# Substitutions in a minibinder against a Nostocales WD40 repeat protein

The starting design is a 65-residue minibinder that lays its first strand alongside a strand of the target, a WD40 repeat domain-containing protein from Nostocales.

Target: MLNYQGKIINTFQINGFVTSIPFSPNSQIIAIPSNDKAVTLLNSQGKIINTFPLSGLVTSIAFSPNGKIIAIASDDKIVTLLNLQGKIINTFPLSGLVTSIAFSPNGQVIAIASDDKTVNMWEFVDK

Starting binder: SRERLDRDRGEVLAIIRKKGSDDELDRSERALRRQEREARERGFDLELEREPGELRIIIYKLKRQ

The two are predicted to dock like this:
Amino acid sequence: MLNYQGKIINTFQINGFVTSIPFSPNSQIIAIPSNDKAVTLLNSQGKIINTFPLSGLVTSIAFSPNGKIIAIASDDKIVTLLNLQGKIINTFPLSGLVTSIAFSPNGQVIAIASDDKTVNMWEFVDK
Amino acid sequence: SRERLDRDRGEVLAIIRKKGSDDELDRSERALRRQEREARERGFDLELEREPGELRIIIYKLKRQ
């Protein structure tokens, strides 16, 4: 796929329930789910920075407020926290499908709501 | 004005082809239309094109000009 200048434009195919395109807080990174149980990061010029494999089909993605951590929910009822290089920081198995993910403004707490009407909250302990 | 609108959209960064049932695509389309304001505030525009069984999402970078 080419733009008006002959540059290649990335095209992604997805199946699933993802309903938003998350942008990093500084608007430099866009996270795009894909059919192969992965998330792809694009920079603001459309170039692929990284691709992270997940254990299930992606249903929700959120950036931490400083943009350095990505929370990804998948349809196997797992939330995975990753840094931008793809290192898994934590995984949280849940009893239901994730309906929303929110970080506190300082990034120290993550709240995860699920369709079983629970909210799970985790606080990160800085080293 | 039609050409101005195309130029005002900016550079295309990515195209996403989302396939699914019509019910799934309807939910996705409604949610993404609600995201359009946030995207523009961040310097991006989302153009949604709907066909049976497919929702195409075009992401523009608005501030390339």

Binder I15, R17 and K19 form backbone hydrogen bonds with target N10, F12 and I14. The binder's second helix follows the target loop from F17 to P25, while binder I16 and F44 reach hydrophobic side chains, including target I32 and F23 respectively.

All structures and binding effects here are computed, not measured. Each candidate is compared with the reference, the best design up to that point.

## L13Q + R64Y

Binder L13, in the first strand, rests against target S44, Q45 and G46, while loop residue R64 has no lasting contact. Predicted affinity decreases. The candidate cannot be placed reliably on the target, so its contacts are unknown. Polar glutamine may cover that loop less well than leucine, but either substitution could be responsible.

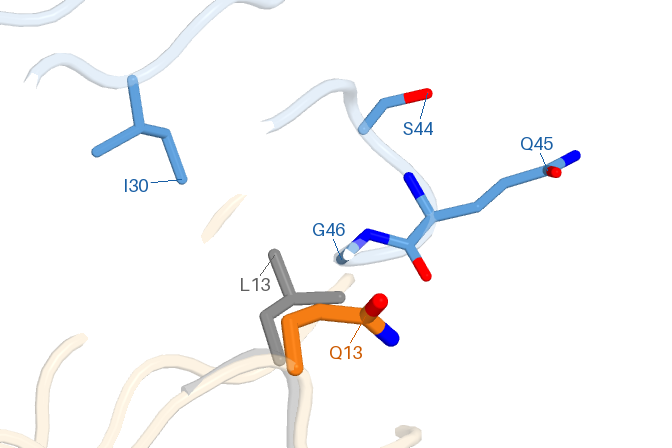
L13Q near target S44, Q45 and G46, with the old side chain gray, the new one orange and target residues blue. Throughout, dashed lines are the polar contacts of just the one model drawn; the discussion ignores those that don't recur across predictions.

## I15V + E24F

Binder I15 touches target M1, I9 and T11, and E24, in the second helix, lies against target F17. The pair is computed to be unfavorable, and again no trustworthy binding arrangement emerges. Valine offers less hydrophobic surface and phenylalanine adds bulk, but their effects cannot be separated.

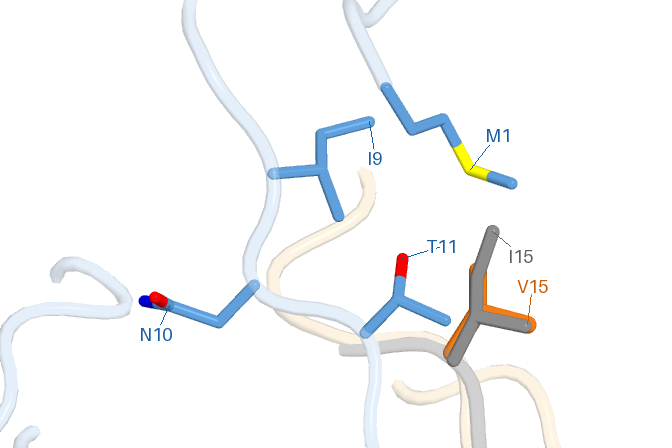
I15V beside target M1, I9, N10 and T11.

## E24D + I59L

Binder E24 contacts target F17, while I59, in the third strand, only grazes target I21, I30 and I32. Predicted binding is stronger, and this candidate becomes the reference.

The shorter D24 makes no consistent contact, whereas L59 settles against target F23 and I30. Nearby, binder R42 gains target S27, and binder F44 trades target S27 for S44. Binder L32 loses target T19. Leucine branches farther from the backbone than isoleucine and may fit this hydrophobic patch better, though D24 could also contribute.

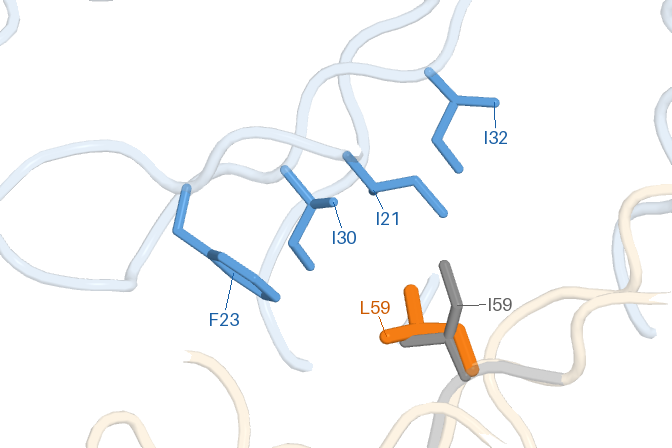
I59L among target I21, F23, I30 and I32.

## L32M

In the second helix, binder L32 meets target S20 and I21. Methionine is predicted to be neutral. It keeps those neighbors and adds target T19, perhaps offsetting the extra contact with the cost of ordering a flexible chain. L32 stays.

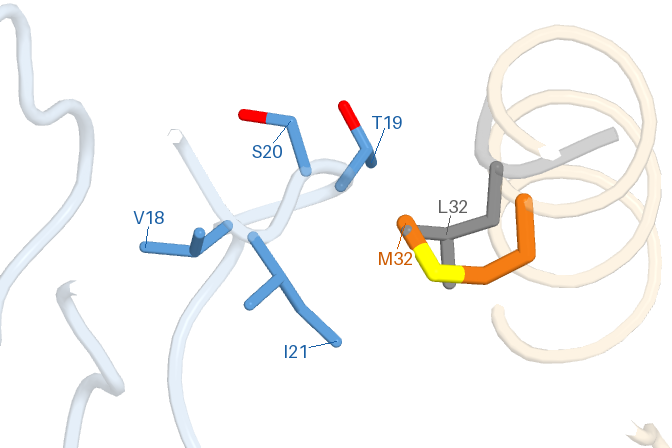
L32M alongside target V18, T19, S20 and I21.

## K61R

Binder K61, in the third strand, just brushes target S44. Predicted affinity is essentially unchanged, so lysine remains. Arginine hydrogen-bonds to target Q45 and the backbone of target S44, but such bonds may gain little over those both partners can make with water.

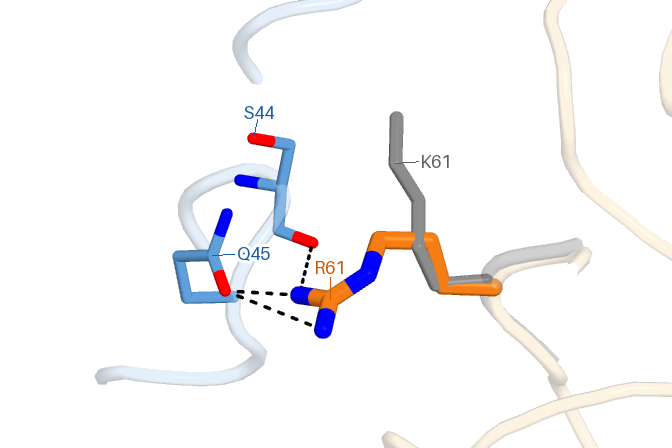
K61R next to target S44 and Q45.

## R17K

Binder R17 pairs through its backbone with target F12 and I14. Lysine makes no appreciable difference to predicted binding and is not adopted. It preserves the charge and the pairing while adding contact with target T11, suggesting that the backbone matters most here.

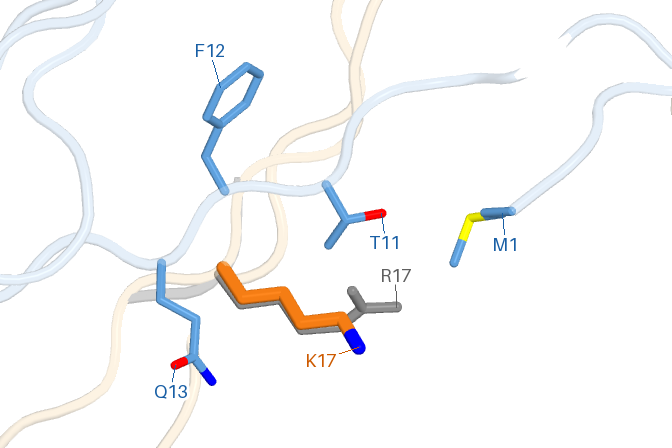
R17K with target M1, T11, F12 and Q13.

## E11Y

In the reference, binder E11 of the first strand forms a salt bridge with target K7. Tyrosine is predicted to be deleterious. It touches target Y4, Q5 and Q45 and hydrogen-bonds to target Q45 and the S44 backbone, but the salt bridge is gone. The charge pair is probably worth more than these replacements.

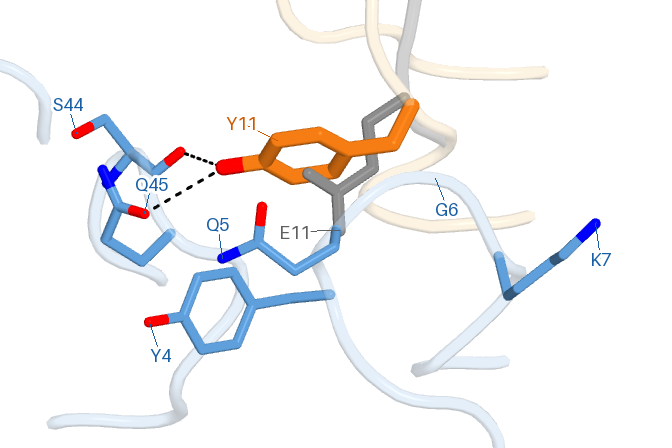
E11Y near target Y4, Q5, K7, S44 and Q45.

## R17K + I58T

Binder R17 joins the target strand at F12 and I14, while I58, in the third strand, has no persistent target partner. Predicted affinity holds level, and the reference stands. K17 again reaches target T11, as does binder I15. T58 stays clear of the target, which may explain why its polarity is tolerated.

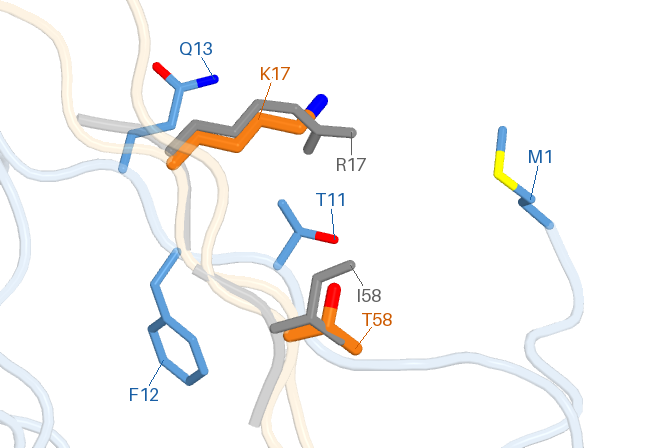
R17K from the R17K + I58T candidate, with target M1, T11, F12 and Q13.

## L5M + I15M

Binder L5, in the first helix, lies outside the interface, while I15 now touches target M1 and I9. The combination is computed to be neutral and is not kept. M5 gains no partner. M15 loses target I9 but retains target M1 and the backbone bonds, so another sizable hydrophobic side chain seems acceptable here.

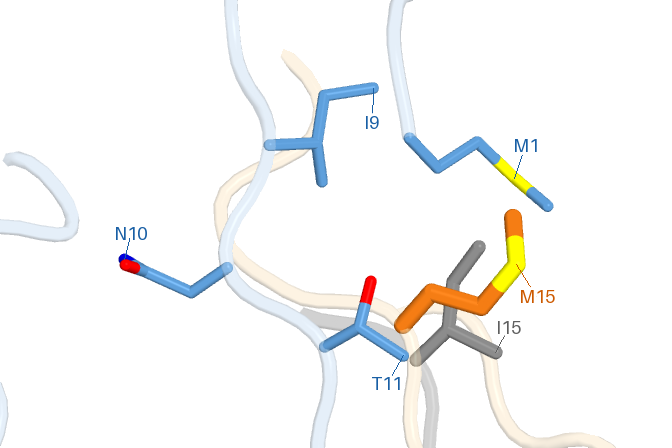
I15M beside target M1, I9, N10 and T11.

## K18V

Binder K18, in the first strand, leans on target I14 and hydrogen-bonds to the backbone of target G16. With valine, predicted affinity increases greatly, making this the new reference.

Binder V18 gives up that hydrogen bond but sits against both target I14 and F17. Its neighbors also engage: binder K19 adds a backbone bond with target G16, binder D24 meets target G16, and binder R27 meets target F17. Valine favors strand geometry and brings no charge to this hydrophobic surface, which plausibly lets the strand pairing extend.

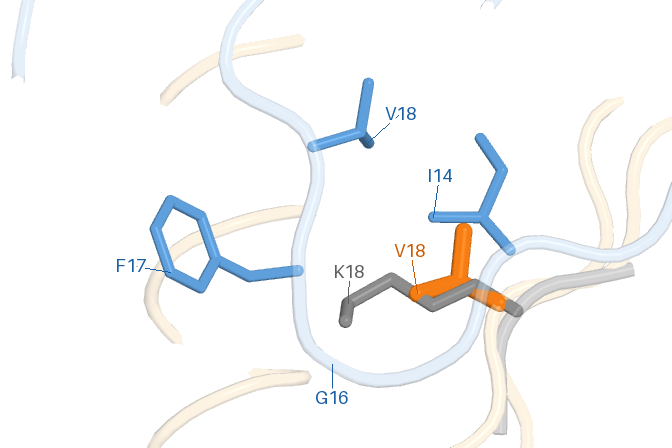
Binder K18V with target I14, G16, F17 and V18.

## I15S + R17L

Binder I15 covers target M1 and I9, and both I15 and R17 take part in strand pairing. Predicted binding is weaker.

The backbone bonds survive, but S15 loses the side-chain contacts. Binder S28 gains target V18, while binder L32 loses it and binder D24 loses target G16. Small, polar serine probably leaves hydrophobic surface uncovered, although L17 may share the responsibility.

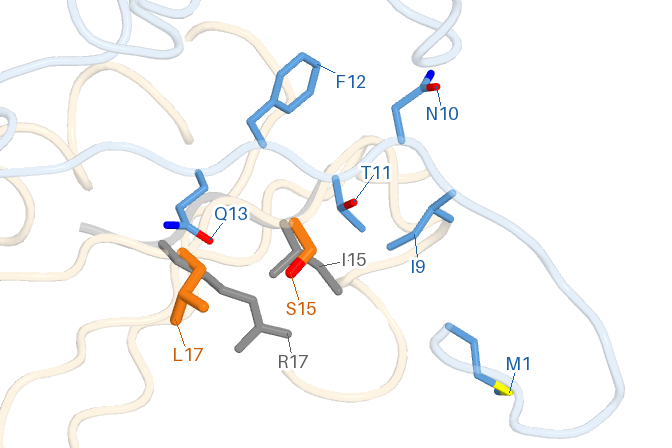
I15S + R17L along target M1 and I9 through Q13.

## R17K + E51R

Binder R17 is backbone-bonded to target F12 and I14, while E51, in the second strand, does not engage the target. Together the substitutions are predicted to be neutral, and neither is retained. K17 adds target T11 and binder I16 picks up target I21. R51 finds no partner, consistent with the charge reversal mattering little.

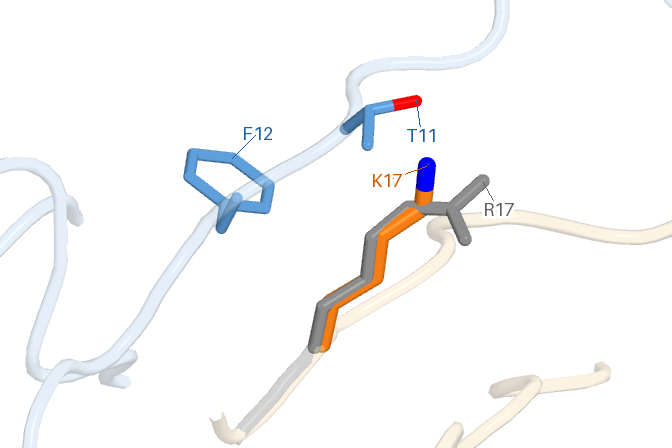
R17K from the R17K + E51R candidate, with target T11 and F12.

## K61R with binder V18 present

Binder K61 now skims target S44 and Q45. Predicted affinity stays about the same, so lysine is kept. This time arginine touches target S44 without the earlier hydrogen bonds, suggesting that they are not a dependable feature.

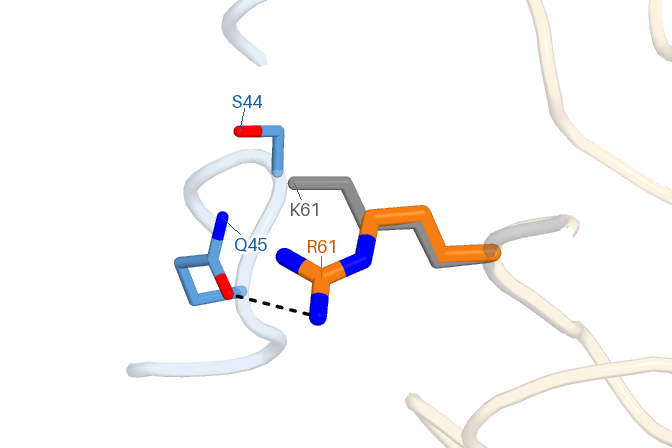
K61R near target S44 and Q45.

## V12M + R17K

In the first strand, binder V12 contacts target I9, and R17 pairs with target F12 and I14. Computed binding is comparable to the reference, which stays. M12 keeps target I9 and K17 again adds target T11, so the existing interactions appear simply to be preserved.

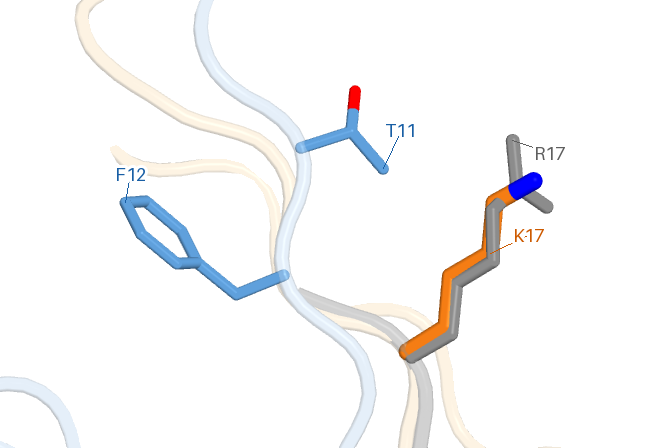
R17K from the V12M + R17K candidate, with target T11 and F12.

## L5A + V12M

Binder L5 makes no regular target contact, while V12 adjoins target I9. The predicted effect is neutral, and neither substitution carries forward. A5 remains off the interface and M12 still meets target I9, which seems content with either hydrophobic partner.

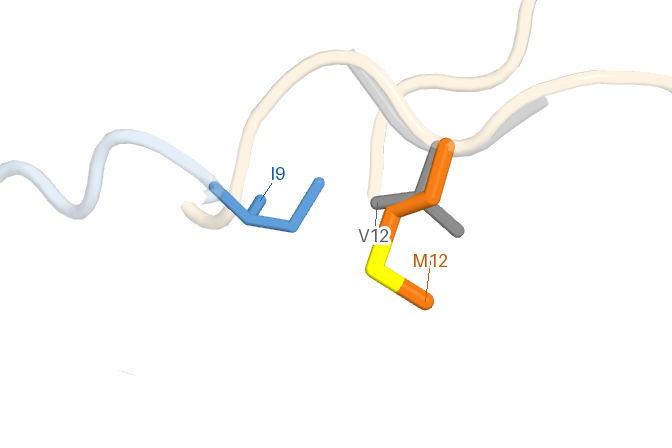
V12M next to target I9.

## A39E

Binder A39, in the second helix, sits against target F23. Glutamate is computed to be unfavorable. It still touches that ring, but binder R42 loses both target F23 and its hydrogen bond to the target P25 backbone. Binder L32 also loses target V18, despite small gains along the first strand. A larger, charged side chain probably suits the aromatic surface poorly and may draw R42 away.

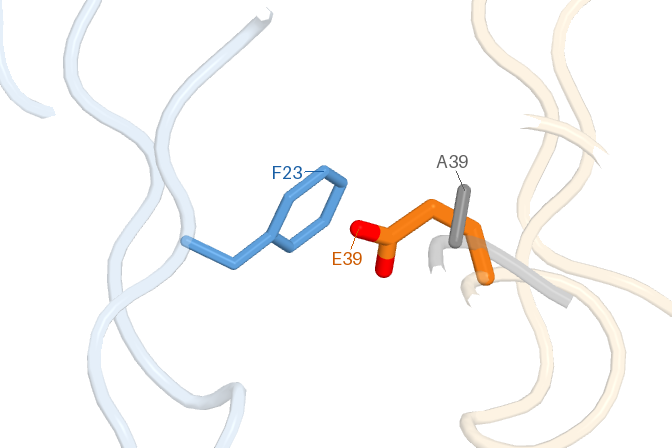
A39E against target F23.

## The resulting design

The best design carries K18V + E24D + I59L. Its interface is modelled with confidence, and its predicted binding is much stronger than that of the start.

Final binder: SRERLDRDRGEVLAIIRVKGSDDDLDRSERALRRQEREARERGFDLELEREPGELRIILYKLKRQ

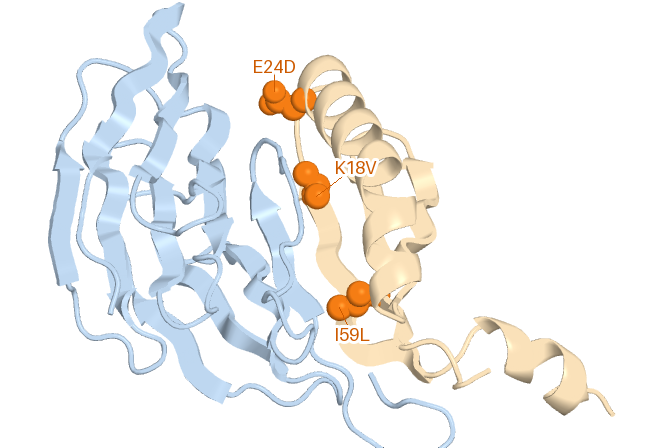
The final complex, with the target pale blue, the binder pale orange and the substituted side chains as orange spheres.

## What this target wants from a binder

The predictions favor a binder strand paired along target N10 to G16, supported by hydrophobic side chains. The clearest preference is for valine over lysine at binder position 18, facing target I14 and F17. Binder I16 covers target F12, I14 and I32, and position 15 appears to suit isoleucine or methionine.

Around target F23, the favored arrangement has a small residue at binder position 39, R42 bonding to the loop backbone, and hydrophobic F44 and L59. L59 arrives together with D24, so its individual value is uncertain. Binder position 11 favors an acidic partner for target K7.

The substitutions tried at binder positions 5, 12, 32, 51, 58 and 61, and lysine at 17, change predicted binding little, even when they add contacts. The predictions argue against charge at 18 or 39 and against trading the salt bridge at 11 for tyrosine. More tentatively, since the evidence comes from paired substitutions, they discourage polar residues at 13 and smaller ones at 15.